Nanobody design against phosphoglucosamine mutase

The target is phosphoglucosamine mutase from Thermosulfurimonas dismutans, possibly a single domain of the enzyme. Its site is a mostly helical surface where hydrophobic side chains lie among charged ones. Every structure and binding effect described here is computed, and none has been measured.

Target sequence: MSVPQVLKNVKVKVKKPLDEIEGLSEKVRSIKEMLGDKGRILVRPSGTEPKYRVMVEGEDRGFIEELAEEVADFIKQRLC

Starting nanobody (VHH), 112 residues: EVQLVESGGGLVQAGGSLRLSCVASGITQPLKFMAWYRQPPGNERDWVATILSGFSRGADSVKGRFTVSRDNAKNTLYLQMNSLEPEDTATYYCWDLNRQIWGQGTLVTVSS

Predicted structure:
Amino acid sequence: MSVPQVLKNVKVKVKKPLDEIEGLSEKVRSIKEMLGDKGRILVRPSGTEPKYRVMVEGEDRGFIEELAEEVADFIKQRLC
Amino acid sequence: EVQLVESGGGLVQAGGSLRLSCVASGITQPLKFMAWYRQPPGNERDWVATILSGFSRGADSVKGRFTVSRDNAKNTLYLQMNSLEPEDTATYYCWDLNRQIWGQGTLVTVSS
């Protein structure tokens, strides 16, 4: 049985390399620590559109939904 | 200006307990995603525990011994530390995950 997954698409005005979004790497690292080896998080730019994809995997759907929404909001706050 | 101020640190014998507080001032929205980190002398800052809207998680090294909680009426984050060990000696910091701000820290020293 597959592990629950949440996917958020985040529309932005200005697309930046991930390492130029201040604070994002620290936020992702904190979330990785929370997920441990039972889940994962991936953030990457979408193809040609000014969007980012945020994916969070884990055993508790409510928990990973909160994490994904927090990251999505963080990106919007920086890039919109 | 938003500020986080930790308190409750001190000297305690191994096996003892302490409760740390982190009071937020200058906020217009409730605390949401908050974390505790600690920095042992001469080492890097390590994650201790995080609290979200309805969930919390702690690092394996403190699991079962430390409990994070929040009182939104007082804009305060707590860390209840039980069964303290000398390796828990560190300066403890609260971290606002959403606003990306740190407190100044409170020192906890655990003696054997």
């Amino acid at each position: 049985m597959s592990v629950p997954q949440v996917l958020k698409n985040v529309k932005v005005k200005v697309k930046k390399p991930l390492d130029e979004i201040e604070g994002l790497s620290e936020k992702v690292r904190s979330i990785k620590e929370m997920l441990g080896d039972k889940g994962r998080i991936l953030v990457r730019p979408s193809g040609t559109e000014p969007k980012y994809r945020v994916m969070v995997e884990g055993e508790d759907r409510g928990f990973i939904e909160e994490l994904a929404e927090e990251v999505a909001d963080f990106i919007k706050q920086r890039l919109c | 200006e938003v500020q986080l101020v930790e308190s409750g640190g001190g000297l305690v014998q191994a096996g003892g307990s302490l409760r740390l507080s982190c009071v937020a001032s200058g906020i217009t929205q409730p605390l949401k995603f908050m974390a505790w980190y600690r920095q042992p002398p001469g080492n890097e800052r390590d994650w201790v525990a995080t609290i979200l809207s309805g969930f919390s998680r702690g690092a394996d090294s403190v699991k079962g011994r430390f409990t994070v909680s929040r009182d939104n009426a007082k804009n305060t984050l707590y860390l209840q530390m039980n069964s303290l060990e000398p390796e828990d000696t560190a300066t403890y910091y609260c971290w606002d995950l959403n606003r990306q701000i740190w407190g100044q820290g409170t020192l906890v020293t655990v003696s054997s």

Numbering is sequential along each chain, with no antibody scheme. One target helix presents E26, K27, S30, I31, E33 and M34, and another G62, F63, E66, L67 and E70, with G23, K38, E59 and D60 in nearby loops.

In the starting model, the binder's CDR2 residues L52, F55 and R57 gather around target F63, and the backbone of binder S53 hydrogen-bonds to target E66. Binder W47 and T50 rest against target M34, F33 in CDR1 meets target E70, and the backbone of L97 in CDR3 bonds to target K27. Each variant is built on and compared with the reference, meaning the best design so far. Replacements are always in the binder.

Carrying S53T and R57L, both in CDR2, the modelled complex appears about as stable as the starting design, which remains the reference. T53 keeps the backbone bond to target E66 and adds another hydrogen bond to it. Leucine lies against target F63 as arginine did, so a nonpolar chain seems able to supply that contact.

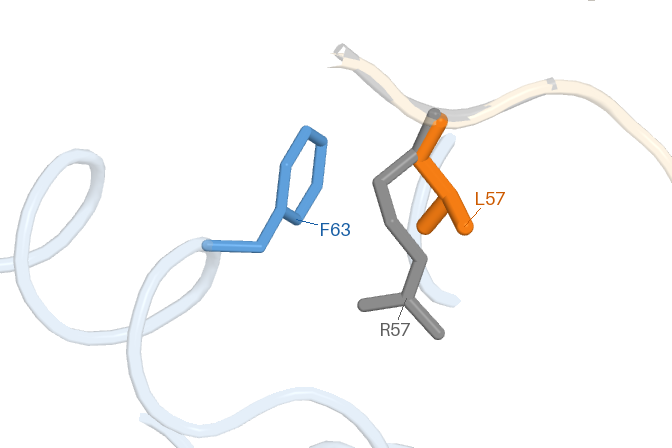
R57L beside target F63, with the old binder laid onto the new pose, the old side chain gray, the new one orange and the target's residues blue. Throughout, dashed lines are the polar contacts of just the one model drawn; some don't hold up in repeat predictions, and the text doesn't count them.

Under the F33L, T50E and L52Y variant, interaction with the target is predicted to be essentially unaffected, and the reference stands. The pose shifts, taking binder residue 33 from target E70 to F63, E66 and L67. Binder E50 adds contact with target F63, while Y52 gives up target L67 and hydrogen-bonds to E66. Binder K32 gains a salt bridge to target E66 as S53 and F55 let go of it, so gains and losses may cancel.

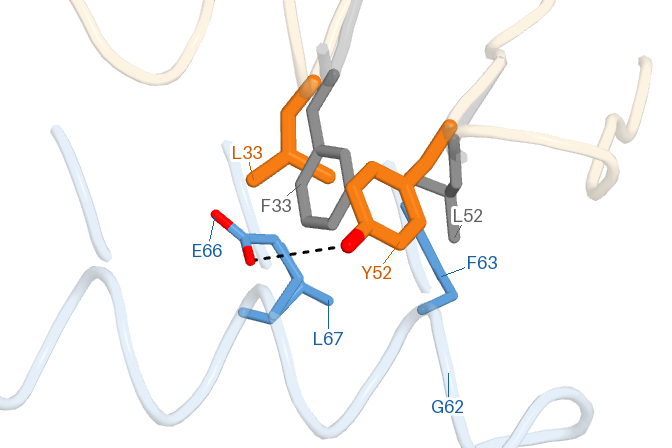
L52Y and F33L with target G62, F63, E66 and L67, the old binder laid onto the new pose.

With K32S in CDR1 and N98Y in CDR3, predicted binding weakens. Both original residues only graze target E70, and N98 also brushes target K27 and F74. The variant has no reliable pose, so contacts cannot explain the loss.

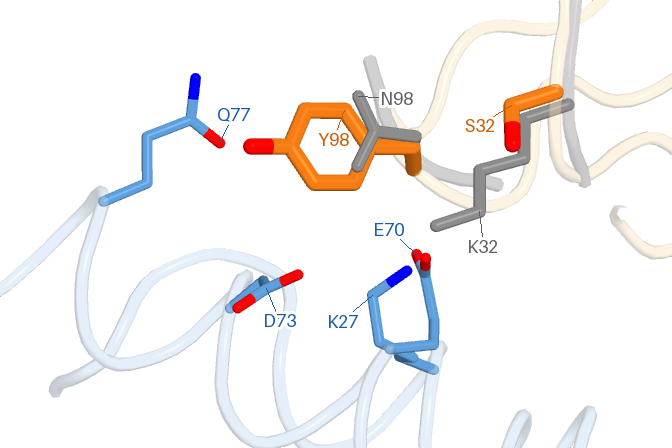
N98Y and K32S near target K27, E70, D73 and Q77.

The short version for M34Y in CDR1 and N98R in CDR3: much better predicted binding. This becomes the reference. Arginine's long, positive side chain turns a glancing contact into a salt bridge with target E70, while binder residue 34 makes no lasting target contact before or after. Elsewhere, binder R57 pairs with target E59, T50 reaches target F63, and the F55 backbone bonds to target E66. The bridge to E70 is a plausible cause, though Y34 could help indirectly.

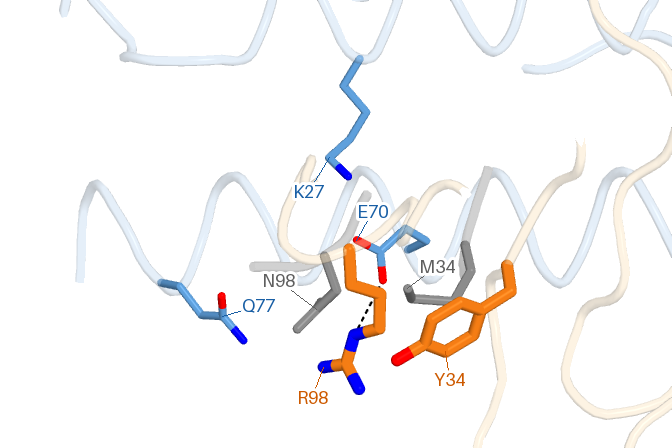
N98R and M34Y with target K27, E70 and Q77.

Carrying L52F and G54V, the complex is predicted to be far less stable than the reference. Binder L52 had fitted against target F63, E66 and L67, and the G54 backbone had bonded to E66. No dependable pose emerges. Extra bulk, or the loss of glycine's backbone freedom, may distort CDR2.

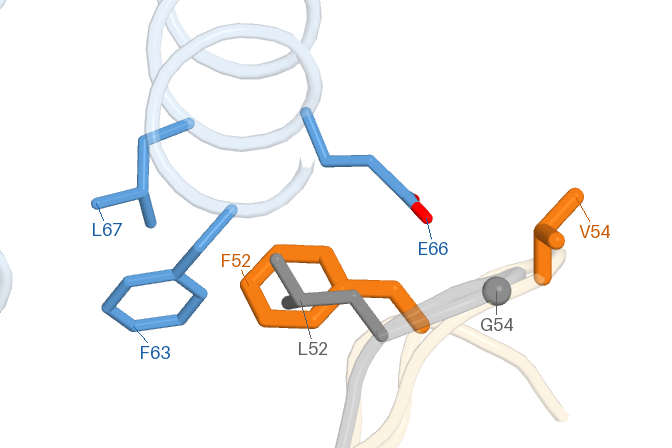
L52F and G54V near target F63, E66 and L67.

Under the S53T and S56N variant, interaction is expected to be disfavoured. T53 again keeps its backbone bond and adds a hydrogen bond to target E66. Binder residue 56, which skimmed target D60 and F63, now skims only F63. These small differences do not explain the decline.

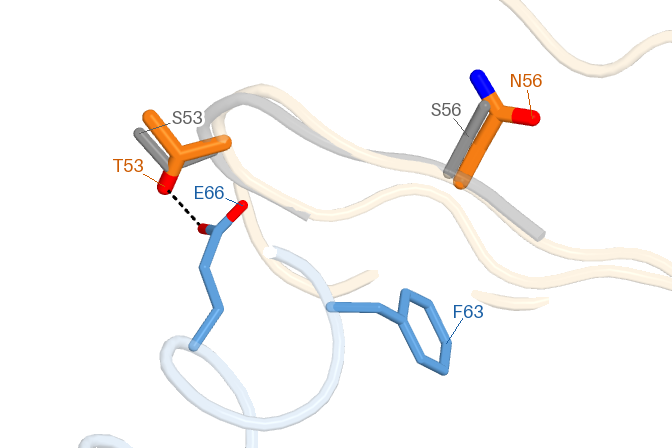
S53T and S56N beside target F63 and E66.

With L52I, F55Q and L97I, predicted binding weakens sharply. I52 keeps leucine's partners, but Q55 holds only target F63, losing G62 and E66, and I97 loses target E70. Binder S53 gains a hydrogen bond to target E66, yet the backbone bonds from residues 53 to 55 all disappear. CDR2 probably sits less snugly against the helix.

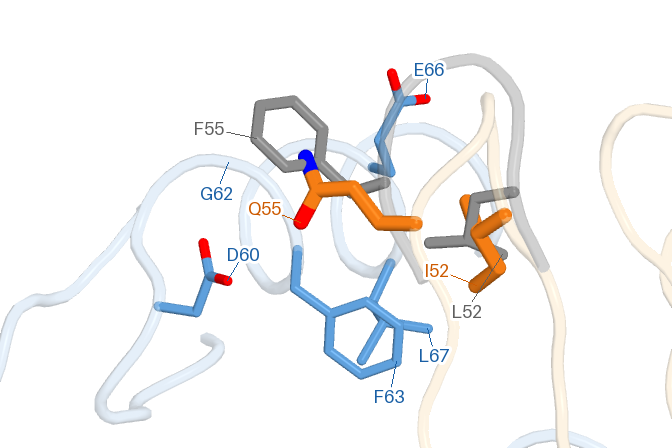
F55Q and L52I with target D60, G62, F63, E66 and L67.

The short version for T50S and S56E: binding is expected to be much worse. Serine, a methyl group smaller than threonine, keeps target M34 but loses F63. E56 finds no stable partner and adds negative charge near an acidic target loop. The backbone bonds from binder S53 and G54 to target E66 also go, and binder K63 comes near the like-charged target K38. Any of these could contribute.

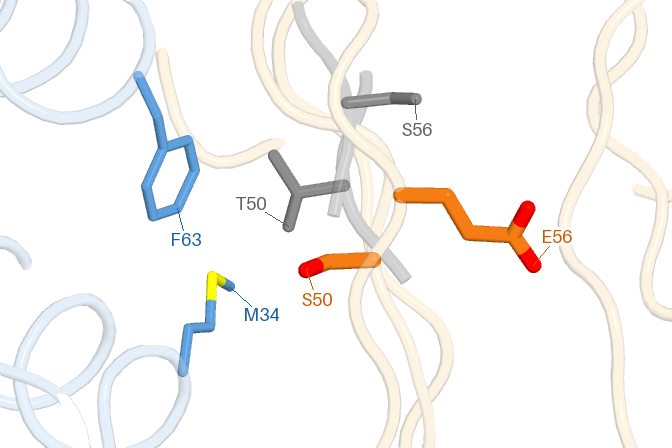
T50S and S56E with target M34 and F63.

Carrying R57I, L97V and Q100L, the modelled complex appears less stable than the reference. I57 still touches target F63 but cannot make arginine's salt bridge to E59 or its bond to the target M34 backbone. The shorter V97 no longer reaches target M34 and E70. In CDR3, L100 trades glutamine's bonds to the backbone of target G23 and K27 for packing against G23 and F74, which apparently does not cover the losses.

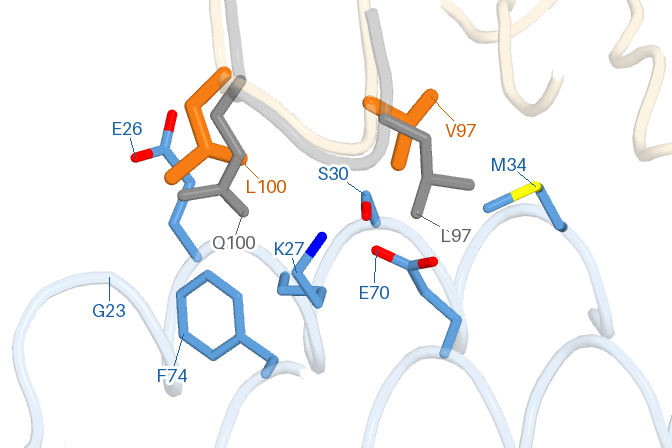
Q100L and L97V with target G23, E26, K27, M34, E70 and F74.

Under the K32H and F55H variant, interaction is predicted to be favoured, and this becomes the reference. Histidine at 55 keeps a flat ring against target G62 and F63, retains the backbone bond to E66 and adds a further hydrogen bond to it. Binder S53 gains one too. A polar ring seems suited to this boundary between aromatic and acidic residues. Binder residue 32 has no persistent contact either way, but its share cannot be separated.

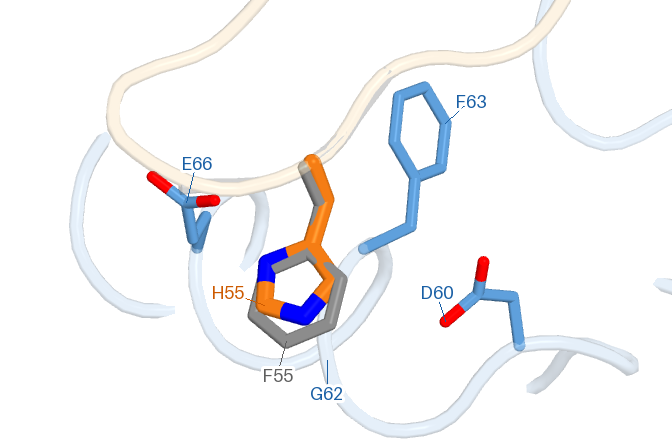
F55H with target D60, G62, F63 and E66.

With L97F and Q100I, computed binding weakens. F97 keeps its backbone bond to target K27 and spreads onto target I31 and L67. I100 lies against target E26, K27 and F74 but lacks glutamine's hydrogen bonds, and binder R57 loses its bond to the target M34 backbone. The lost bonds may outweigh the wider packing and a new salt bridge from binder R45 to target E26.

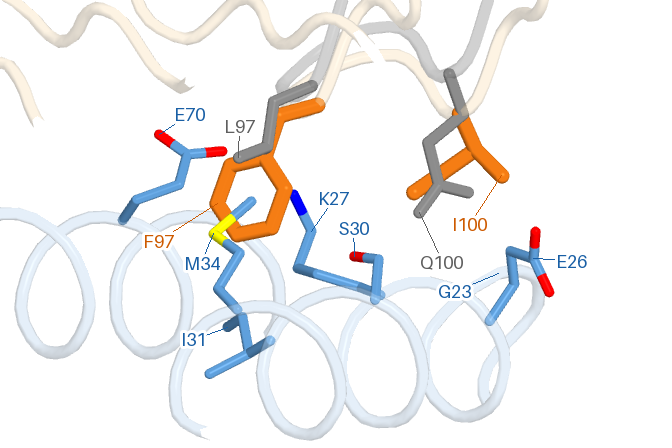
L97F and Q100I with target G23, E26, K27, I31, M34 and E70.

The short version for T50F, S56F and R57Y: far worse predicted binding. Three aromatic rings enter CDR2, displacing a threonine that lay against target M34 and F63, a serine at the rim and the arginine paired with target E59. Crowding is possible, but without a trustworthy pose no single replacement can be blamed.

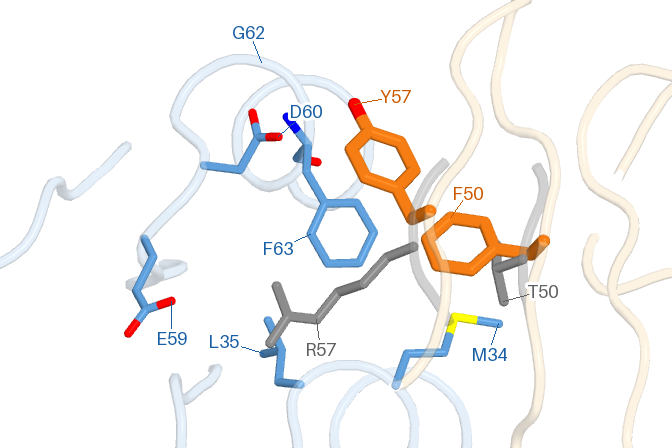
R57Y and T50F near target M34, E59, D60 and F63.

Carrying L52V and R57Q, the complex is expected to be much less stable than the reference. Valine falls short of target L67, and neutral glutamine keeps target F63 but loses the links to E59 and M34. The backbone of binder residues 53 to 55 also releases target E66, suggesting that the loop has lost support.

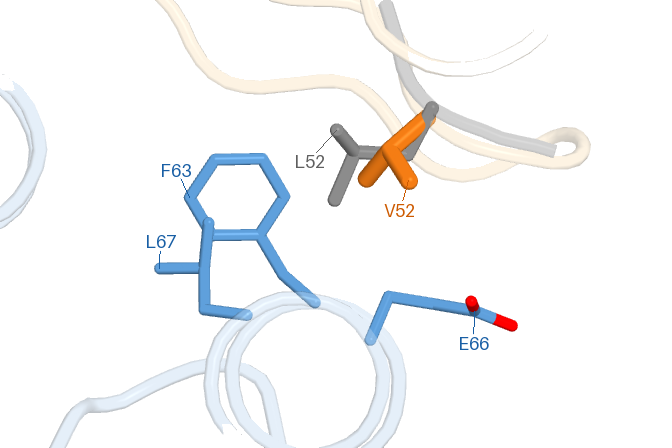
L52V with target F63, E66 and L67.

Under the H55Y, R57I and Q100L variant, predicted interaction is strongly disfavoured. Y55 leaves target G62 and E66 and hydrogen-bonds to target D60 instead. I57 contacts target D60 and F63 without arginine's polar links, and L100 again forfeits glutamine's bonds. Binder F33 also loses target E66, so a looser hold on that glutamate may be part of the cost.

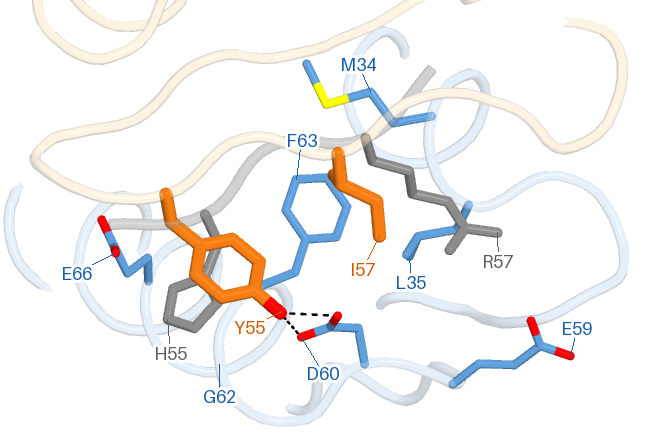
H55Y and R57I with target M34, E59, D60, G62, F63 and E66.

With L52G and R57S, modelled binding weakens greatly. Glycine has no side chain to lay against target F63 and L67 and only brushes E66, while serine retains only arginine's contact with F63. Binder F33 picks up target F63 and L67, but this seems a poor substitute.

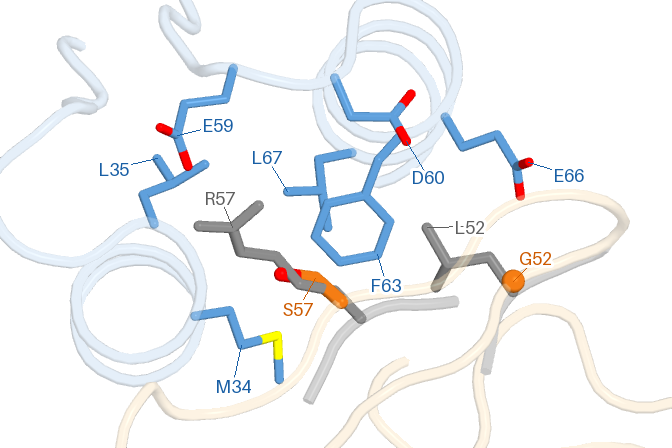
R57S and L52G with target M34, E59, F63, E66 and L67.

The short version for S56L and R57Y: binding is predicted to be much weaker. L56 has no settled contact. Y57 gives up arginine's links to target E59 and M34, but covers target D60, G62, F63 and E66 and hydrogen-bonds to E66. Meanwhile binder F33 loses target E66 and E70. The contacts leave the size of the drop unexplained.

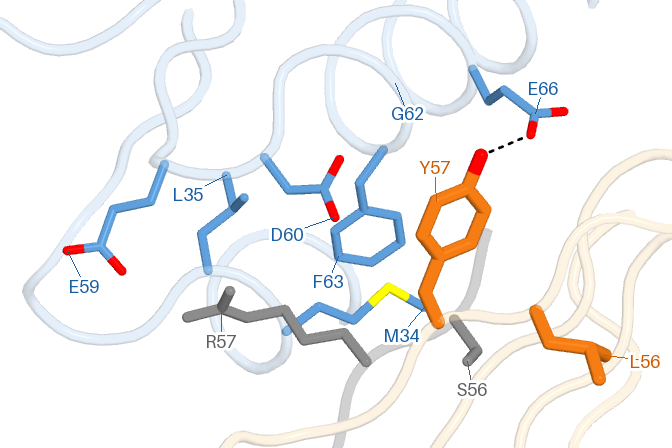
R57Y and S56L with target M34, E59, D60, G62, F63 and E66.

Carrying F33Y, H55R and L97F, the modelled complex appears far less stable than the reference. Y33 moves from target E70 toward G62 and F63, bonding to the F63 backbone. R55 loses histidine's bonds to target E66 and forms no salt bridge, only grazing target E59 and D60. F97 gains hydrophobic neighbours but loses its backbone bond to target K27. Both CDR2 and CDR3 thus seem to lose anchors.

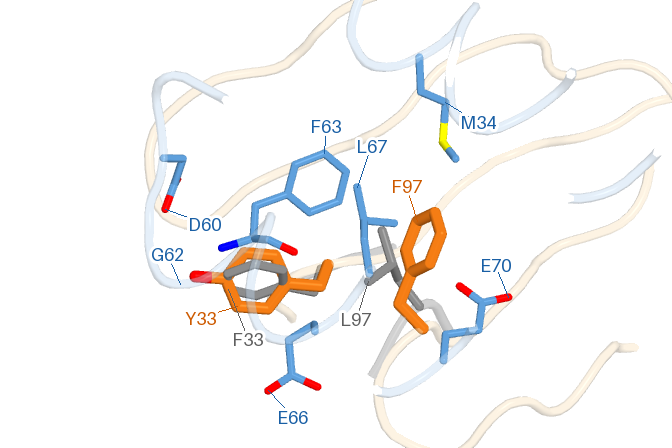
L97F and F33Y with target M34, G62, F63, E66, L67 and E70, the old binder laid onto the new pose.

Under the R57Y, L97F and Q100I variant, interaction is predicted to be favoured, making this the reference. Y57 exchanges arginine's polar links for a hydrogen bond to target E66, with its ring against target D60 and F63. F97 keeps the backbone bond to target K27 and reaches I31, while I100 lines target G23, E26 and K27. Binder H32 now bonds to target E70, and F33 gains target M34 and L67.

L97F and Q100I alone fared worse on the same reference, so R57Y makes the difference in this setting. Its poor results alongside replacements at 56 suggest that it needs the serine there, the CDR3 replacements, or both.

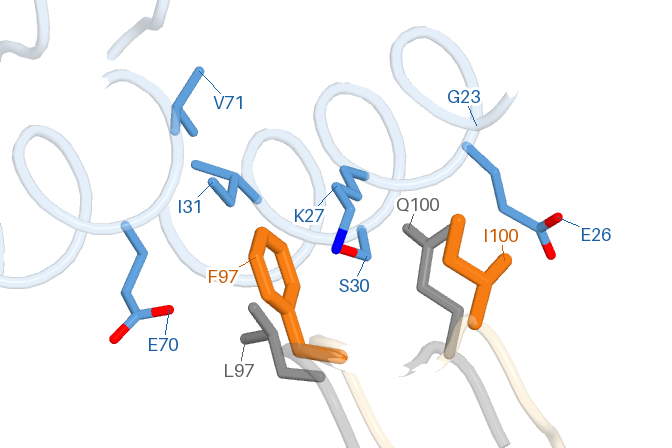
L97F and Q100I with target G23, E26, K27, S30, I31 and E70.

With F33G, L52Y and Y57N, predicted binding weakens steeply. Glycine removes the ring that lay against target M34, L67 and E70. The pose shifts, and Y52 meets target M34, F63 and L67 and bonds to E70. N57 abandons target F63 and E66 for M34, and binder H32 loses target E70. The rearrangement apparently cannot make up for two missing rings.

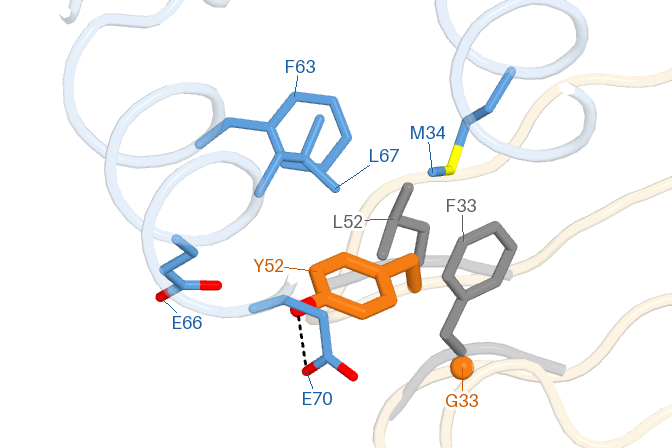
L52Y and F33G with target M34, F63, E66, L67 and E70, the old binder laid onto the new pose.

The best design overall carries M34Y and N98R, then K32H and F55H, then R57Y, L97F and Q100I. It has a confidently modelled interface and is predicted to bind far better than the start.

Final sequence: EVQLVESGGGLVQAGGSLRLSCVASGITQPLHFYAWYRQPPGNERDWVATILSGHSYGADSVKGRFTVSRDNAKNTLYLQMNSLEPEDTATYYCWDFRRIIWGQGTLVTVSS

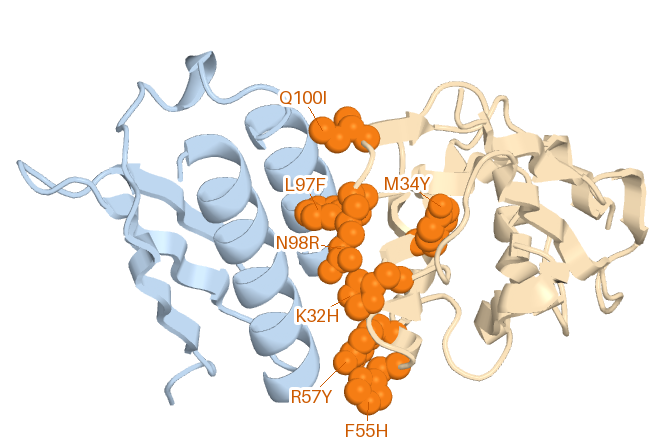
The whole final complex, with the target pale blue, the binder pale orange and side chains that differ from the start as orange spheres.

The predictions favor a binder that covers the target's hydrophobic patch and supplies polar partners to the glutamates beside it. Binder F33, W47, T50 and Y57 cover target M34, F63 and L67, with L52 alongside against target E66 and E70. Target E66 takes hydrogen bonds from binder S53, H55 and Y57, which points to rings with a polar group at 55 and 57. Target E70 suits a positive side chain at binder 98, supported by H32.

On the other helix, the models favor backbone bonds from CDR3 to target K27, with hydrophobic F97 and I100 paying off only in company with Y57. Binder Y37, R45, W95 and W102 add polar contacts to target E26, S30 and E33.

The predictions argue against shrinking L52, enlarging S56, or giving up R57 for a small or aliphatic residue once it pairs with target E59, although each was tried only alongside other replacements. Above all, they disfavor combinations that loosen the hold of CDR2 on target E66 without replacing it.